# Nanobody replacements against an eL8/eL30/eS12/Gadd45 domain protein

The target is a ribosomal protein eL8/eL30/eS12/Gadd45 domain-containing protein. Its site spans a helix rich in basic residues, the following loop and strand, and the nearby C-terminal end.

Target sequence: MQNKQKTLNLLGLAQKAGKLATGFDAVKISLSKNQAKLIFIGNDVSQNTKDKLNFLIRKKDVKLVDTFSSAEITQALGKERKLVSVTDSGFSKAMIKNLNEGV

Starting nanobody: EVQLVESGGGLVQPGGSLTLSCAASGFFFSYFNLAWYRQAPGKKRELVAGVRKNGKTKYMDSVKGRFTISRDNAKNSVYLQMNSLRAEDTAVYYCAANRNLLTSNGLAYWGQGTLVTVSS

This is the structural model for those sequences.
């Protein structure tokens, strides 16, 4: 089983558990409350979207995952999503572990 | 406003030395990995050296033993000491800051570059 697929499965589980903030405004709120543990952004989003996120997090110690397309994120969540933050440390740590092992 | 400002480029003879500096502002420097890239005319931009926030360094093979990257978090600065310079080191050198060295360059902060010319 690919470690990328394990990460996408965990993303789907995190959504079912109510542990995602989805879309730019919700991600921004999750960051302001220090709830965002890990951020996924589609690797095919516009440079303007990337620049906005990059500025937003310039003073935050948060990790980014840009190894998935918006289509892959959308398929994992069952809804059109290109930007999500994981707001649970347990899910976040498991996802990071899978991505590091899939290197 | 996020800024990375490179300095220290110039003309140097083969076998000579230069120190490049990069001063950062507008973000929390200690949260980022720092790197130097270079781009020669007609060539792709390539990673020269990197230093992670934990201090671990990485070098491209052709500069190992000649170049040293270092960072000073108190001064929000990253440096590239370049010794034993060769003609093939001629390039524009760019400072970059990134949260994860494995993410795309589109999510990095970039400087404007400083020109290094190695010529007799």
């Amino acid at each position: 089983m690919q470690n990328k697929q394990k990460t996408l499965n965990l993303l789907g589980l995190a959504q079912k558990a109510g542990k995602l903030a989805t879309g730019f405004d919700a991600v921004k709120i999750s960051l302001s409350k220090n709830q965002a543990k890990l951020i996924f952004i589609g690797n095919d989003v516009s440079q303007n979207t990337k620049d906005k996120l990059n500025f937003l997090i310039r003073k935050k110690d948060v990790k980014l995952v840009d190894t998935f397309s918006s289509a892959e994120i959308t398929q994992a969540l069952g809804k059109e999503r290109k930007l999500v933050s994981v707001t649970d440390s347990g899910f976040s740590k498991a996802m990071i572990k899978n991505l590091n092992e899939g290197v | 406003e996020v800024q990375l400002v490179e300095s220290g480029g110039g003309l140097v003879q083969p076998g000579g030395s230069l120190t490049l500096s990069c001063a950062a502002s507008g973000f929390f420097f200690s949260y980022f990995n720092l790197a130097w890239y270079r781009q020669a005319p007609g060539k792709k931009r390539e990673l020269v050296a990197g230093v992670r926030k934990n201090g671990k360094t990485k070098y491209m093979d052709s500069v190992k033993g000649r170049f040293t990257i270092s960072r000073d978090n108190a001064k929000n600065s990253v440096y590239l000491q370049m010794n034993s310079l060769r003609a093939e080191d001629t390039a524009v050198y760019y400072c970059a800051a990134n949260r994860n060295l494995l993410t795309s360059n589109g999510l990095a902060y970039w400087g404007q570059g400083t020109l290094v010319t190695v010529s007799s």

All structures and binding effects here are computed predictions, with nothing measured at the bench. Numbering is sequential along each chain and follows no antibody scheme.

Initially, the binder's CDR1 meets target R58 through D61, CDR2 approaches D61 and K63, and CDR3 lies across the helix and strand. Replacements are always in the binder, and each variant is compared with the running best, at first the starting nanobody.

## CDR3 and the neighbouring CDR1

F28T+N100L alters F28, which rests on target K59 and shares a backbone hydrogen bond with R58, and binder N100, which grazes target K63 and L64. The result is a predicted gain, and both replacements carry forward. T28 keeps the backbone bond, L100 packs against target K63, and binder L101 reaches target L99. Added nonpolar contact may explain this, though neither replacement is tested alone.

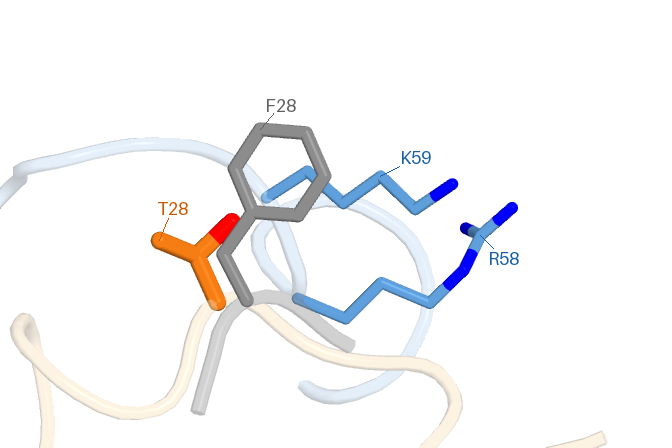
F28T beside target R58 and K59, with the old side chain gray, the new one orange and target residues blue. In every panel, a dashed line is a polar contact in that particular model; the discussion ignores those that don't recur across predictions.

In Y31S+L101V, the original tyrosine lies across target K59, K60 and D61, and the leucine touches V65 and L99. The variant is predicted to bind worse and is dropped. It has no reliably modelled placement. Both side chains shrink, so lost packing is plausible, but either could be responsible.

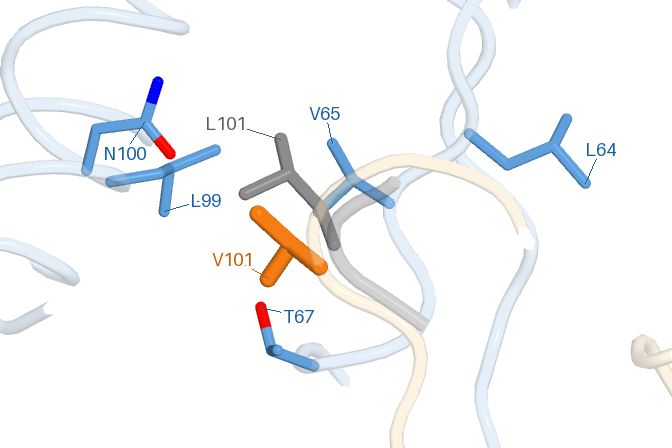
L101V near target L64, V65 and L99.

Y31H+R99Y+L107S changes the same tyrosine along with R99, which hydrogen-bonds to the backbone of target I57 and K60, and L107, which leans on target K50 and D66. A large predicted loss rules it out. Its contacts are uncertain, but tyrosine probably cannot reproduce arginine's bonds, and serine offers little of leucine's nonpolar surface.

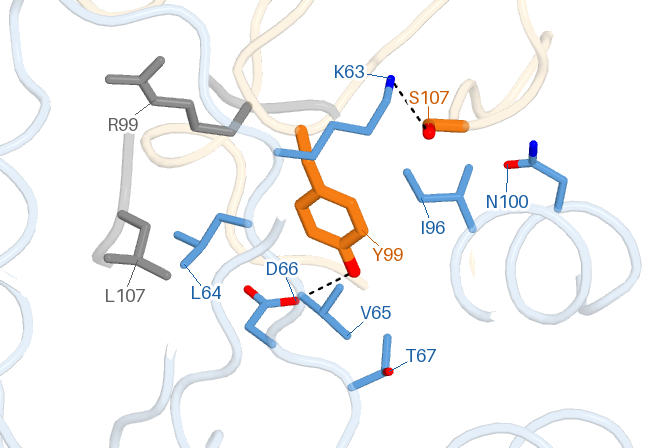
R99Y and L107S with target K63 through T67.

Next is L102F+T103A+Y109F. L102 skims target L64 and D66, T103 hydrogen-bonds to D66, and Y109 both touches target N54 and bonds to its backbone. Predicted binding is about the same, so the running best stands. F102 reaches target T67, L99 and V103, and F109 contacts N54 and R58, while A103 has no lasting partner. New packing may offset the lost hydroxyl bonds.

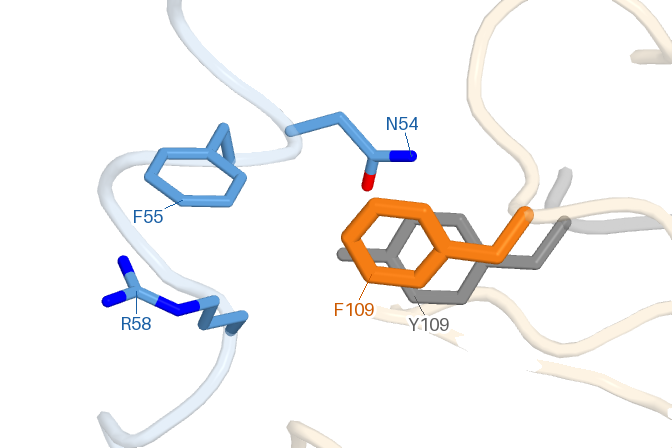
Y109F beside target N54, F55 and R58.

T28Q+T103Y replaces threonines that hydrogen-bond to target R58 and D66, respectively. The prediction hardly moves, and neither replacement is kept. Q28 retains the backbone bond, which needs no particular side chain. Y103 loses steady contact, perhaps balanced by new interactions of binder R99 with target D61, V62 and L64.

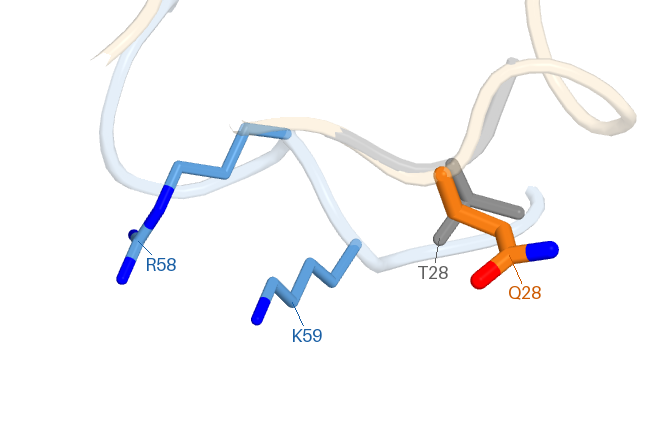
T28Q beside target R58 and K59.

With F27Q+L101Y, the residues exchanged are a ring against target R58 and a leucine against V65 and L99. This variant is predicted to bind far worse and is discarded. No dependable binding geometry emerges. Glutamine may cover the arginine less well, or tyrosine may crowd the space between strand and helix.

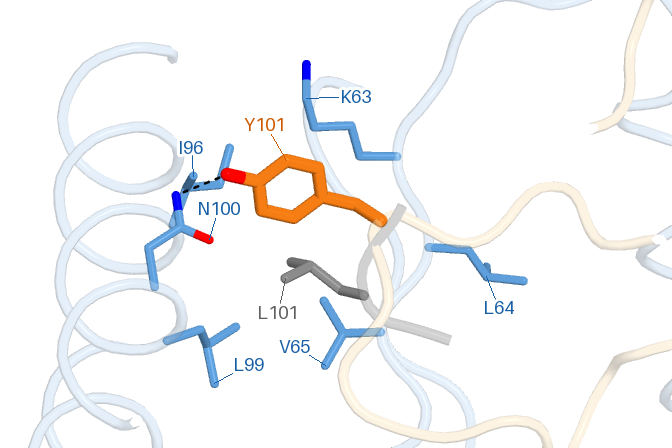
L101Y among target K63, V65, I96 and L99.

Y31N+L107Y swaps the ring on the target's K59–D61 loop and the leucine on its K50 and D66. The predicted loss is large, leaving the running best unchanged. The complex is too uncertain to read, though reduced loop coverage and a bulky, polar-tipped ring at binder position 107 are both possible causes.

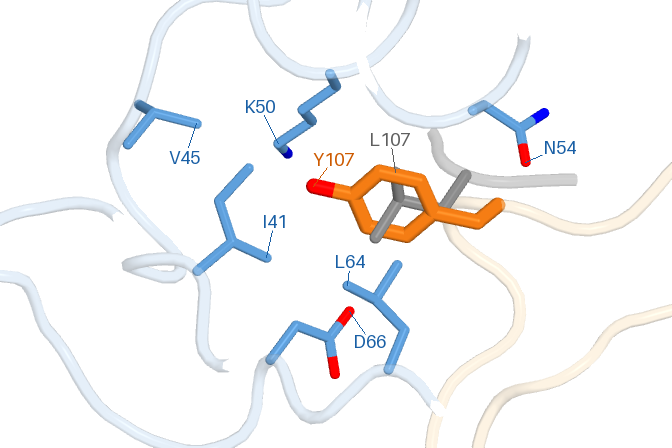
L107Y among target I41, K50, N54, L64 and D66.

## The target strand and the loop before it

L101V+G106S changes the leucine touching target V65 and L99 and a glycine whose backbone bonds to target Q47. The pair is predicted to bind better and becomes the running best. V101 nestles among target K63, V65, I96 and L99, with backbone bonds to L64 and G102, while S106 bonds to target D66. Valine favors an extended backbone, which may help CDR3 pair with the strand. The earlier loss with Y31S+L101V now points more toward Y31S.

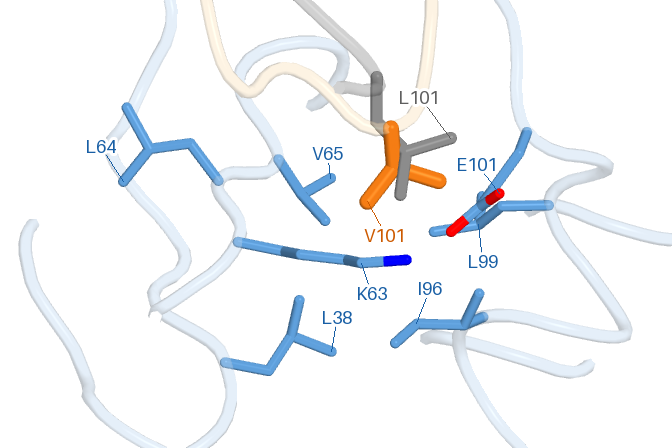
L101V among target K63, L64, V65, I96 and L99.

Before F32W+R99Y, F32 rests against target R58, and R99 bonds to the target backbone at I57, K60, V62 and L64. The variant brings a large predicted loss and is set aside. It lacks a trustworthy placement, possibly because the bulky new rings fit poorly where the helix ends.

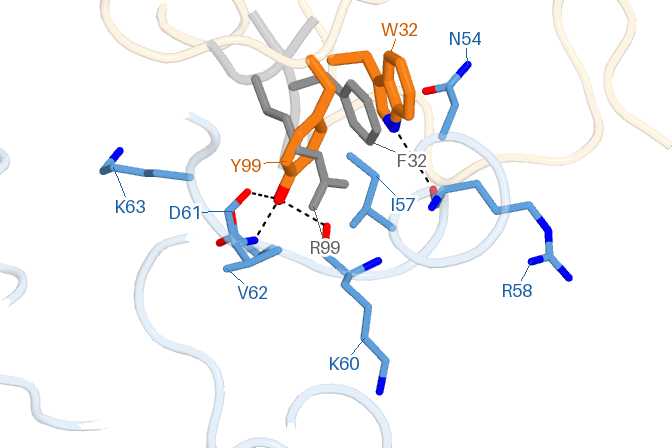
R99Y and F32W near target I57, R58, K60 and V62.

Y31H+F32W+Y109E alters the aromatic residues on the target's K59–D61 loop, R58 and N54, respectively. Predicted binding is far worse, and nothing carries forward. New contacts cannot be assigned. Glutamate might seem suited to a basic helix, but any attraction apparently fails to make up for disturbing these rings.

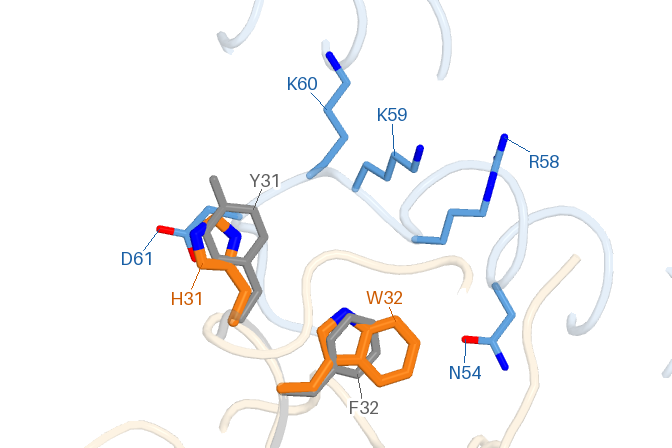
Y31H and F32W, laid onto the earlier design's pose, with target N54 and R58 through D61.

In L102R+S104Q, the outgoing leucine packs against target T67 and L99, and the serine hydrogen-bonds to D66. Predicted binding is essentially unchanged, and the running best stays. R102 only brushes target T67, L99 and N100, as Q104 does D66. Such small consequences from looser contacts suggest that this part of CDR3 is tolerant.

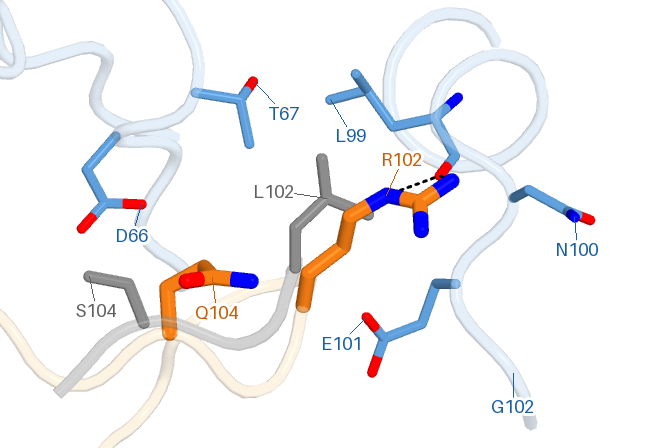
L102R and S104Q near target D66, T67, L99 and N100.

Y31R+K58V replaces the tyrosine on the target's K59–D61 loop and binder K58, which touches the target's terminal V103. A large loss is predicted, so the pair is dropped. With no settled model of the complex the cause is open, although removing Y31 is a recurring feature of the losses.

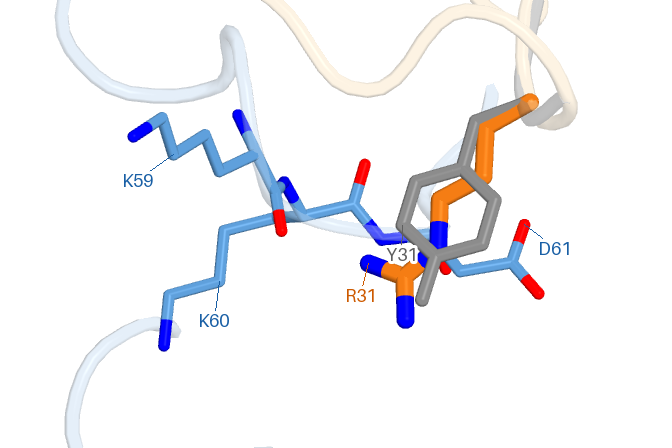
Y31R, laid onto the earlier design's pose, beside target K59, K60 and D61.

## The basic helix and the edges of the site

R99Q+S106D exchanges the arginine bonded to the target backbone at I57, K60, V62 and L64, and the serine bonded to D66. It gives a large predicted gain and becomes the running best. Q99 keeps packing on target I57 and bonding to the K60 and L64 backbone, while D106 has no persistent contact. These contacts do not explain the gain. One possibility is charge, since both replacements make the binder more negative beside a lysine-rich surface.

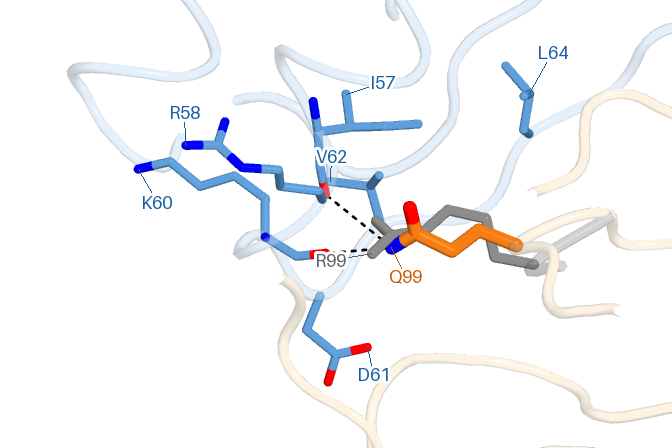
R99Q among target I57, K60, V62 and L64.

F27M+R52K+Y109M involves F27 on target R58, binder R52 with no steady partner, and Y109, which touches target N54 and bonds to the backbone of N54 and F55. The variant is predicted to bind worse and is not kept. The methionines still touch R58 and N54, but the tyrosine's bonds disappear and binder L107 loses contact with N54. Flexible chains may support this helix less well than rings do.

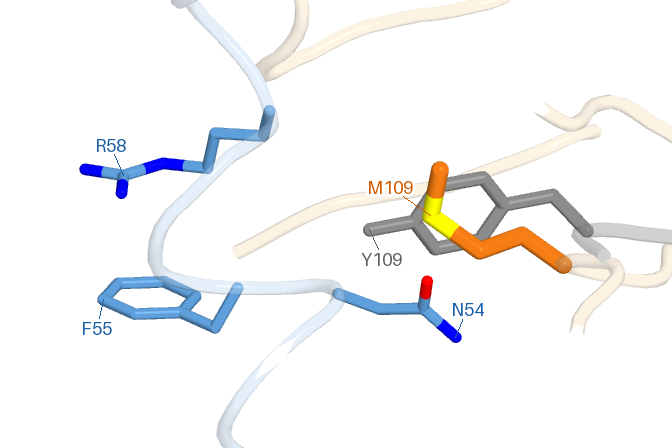
Y109M beside target N54, F55 and R58.

F32R+Y109H changes that tyrosine again, together with the phenylalanine against target R58. Here the predicted loss is large, and the running best holds. The binder's placement is unresolved. R32 could repel target R58, and the shorter histidine may not reach the helix backbone.

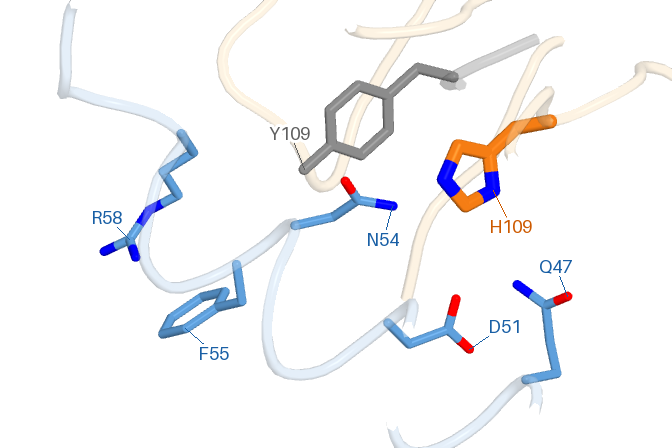
Y109H near target D51, N54, F55 and R58.

K53T+L102Q+L107F spans CDR2 and CDR3. K53 forms a salt bridge with target D61 but sits near the positive K63; L102 touches target T67 and V103; L107 contacts target K50, N54 and L64. A predicted gain carries all three forward. T53 just grazes K63, Q102 hydrogen-bonds to target T67 and the L99 backbone, and F107 extends its packing to target I41 and D66. Relieved repulsion, new bonds and fuller packing could each contribute.

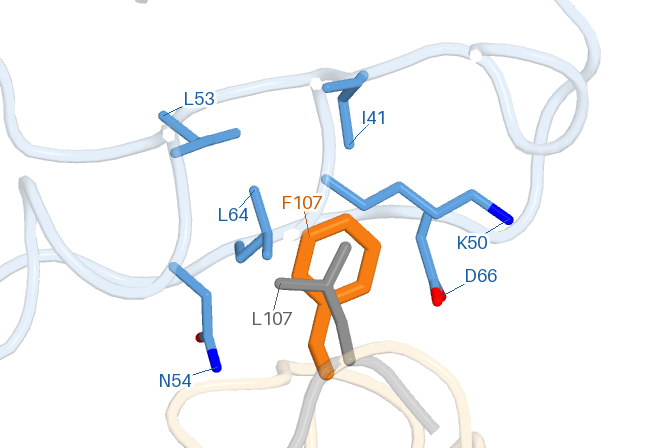
L107F among target I41, K50, N54, L64 and D66.

R52G+F107L removes an arginine that now touches target V103 and bonds to the G102 backbone, and reverts the ring that reaches I41. The prediction is about level, so the running best is retained. G52 scarcely meets V103, and L107 keeps the ring's partners except I41. Binder D106 gains a backbone bond to target Q47 and escapes the like charge of D66. Leucine seems adequate here, though compensation could hide a cost.

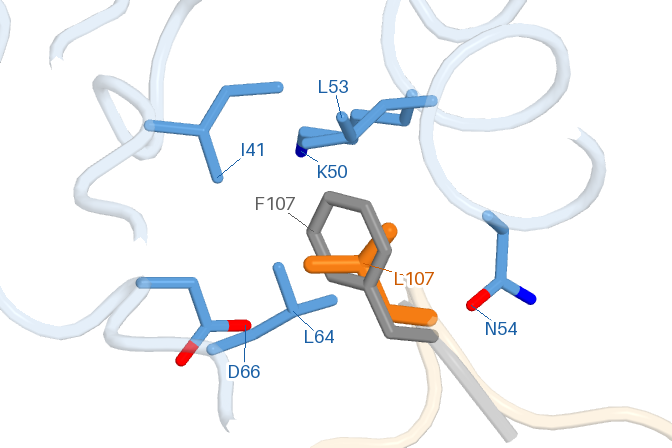
F107L among target I41, K50, N54, L64 and D66.

Y31R+T103F replaces the tyrosine covering target K59, K60 and D61 and a threonine that now touches and hydrogen-bonds to target V103. It is predicted to bind far worse and is rejected. R31 forms a salt bridge with D61 but leaves both lysines, and F103 finds no stable partner. Binder G26 also loses its bond to target R58, and binder R52 and K58 come away from V103. The salt bridge seems unable to repay these losses.

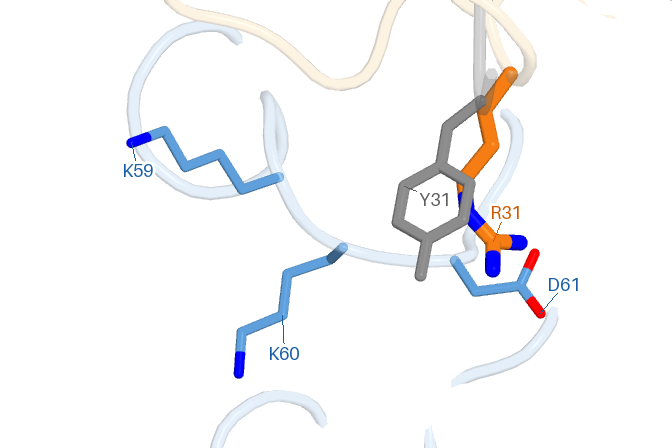
Y31R beside target K59, K60 and D61.

## The whole interface

The overall best carries F28T+K53T+R99Q+N100L+L101V+L102Q+G106D+L107F. It is predicted to bind far better than the start, with a confidently modelled interface.

Final sequence: EVQLVESGGGLVQPGGSLTLSCAASGFTFSYFNLAWYRQAPGKKRELVAGVRTNGKTKYMDSVKGRFTISRDNAKNSVYLQMNSLRAEDTAVYYCAANQLVQTSNDFAYWGQGTLVTVSS

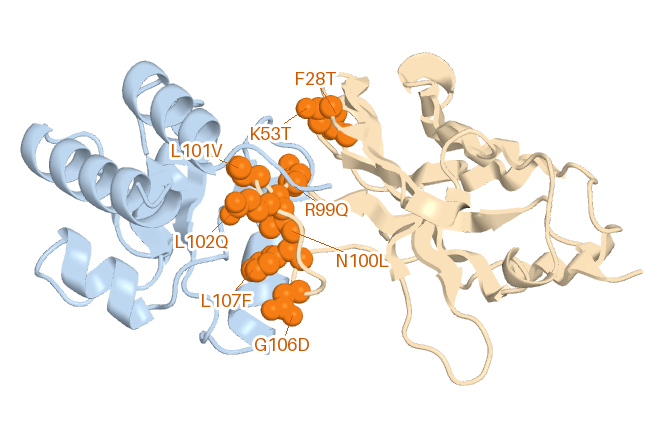
The final complex, with the target pale blue, the binder pale orange and side chains that differ from the start as orange spheres.

The predictions favor a CDR3 that pairs with the target backbone at L64. Binder Q99 supplies uncharged hydrogen bonds to the preceding loop, L100 covers L64, and compact V101 fits against target V65, I96 and L99. Position 107 suits leucine or phenylalanine between target K50, N54 and L64. Less positive charge also appears helpful: binder D106 forms a salt bridge with target K50 in the final model, despite lying near D66. Binder positions 28, 102 and 104 accept more variety.

Around this core, the predictions favor aromatic residues: Y31 across the target's K59–D61 loop, F27 and F32 against its R58, and tyrosine or phenylalanine at 109 against its N54. Every variant replacing F27, Y31 or F32 shows a predicted loss, as does every one with tyrosine at binder position 99 or 101, or serine or tyrosine at 107. These are the changes to avoid, bearing in mind that each comes paired with other replacements.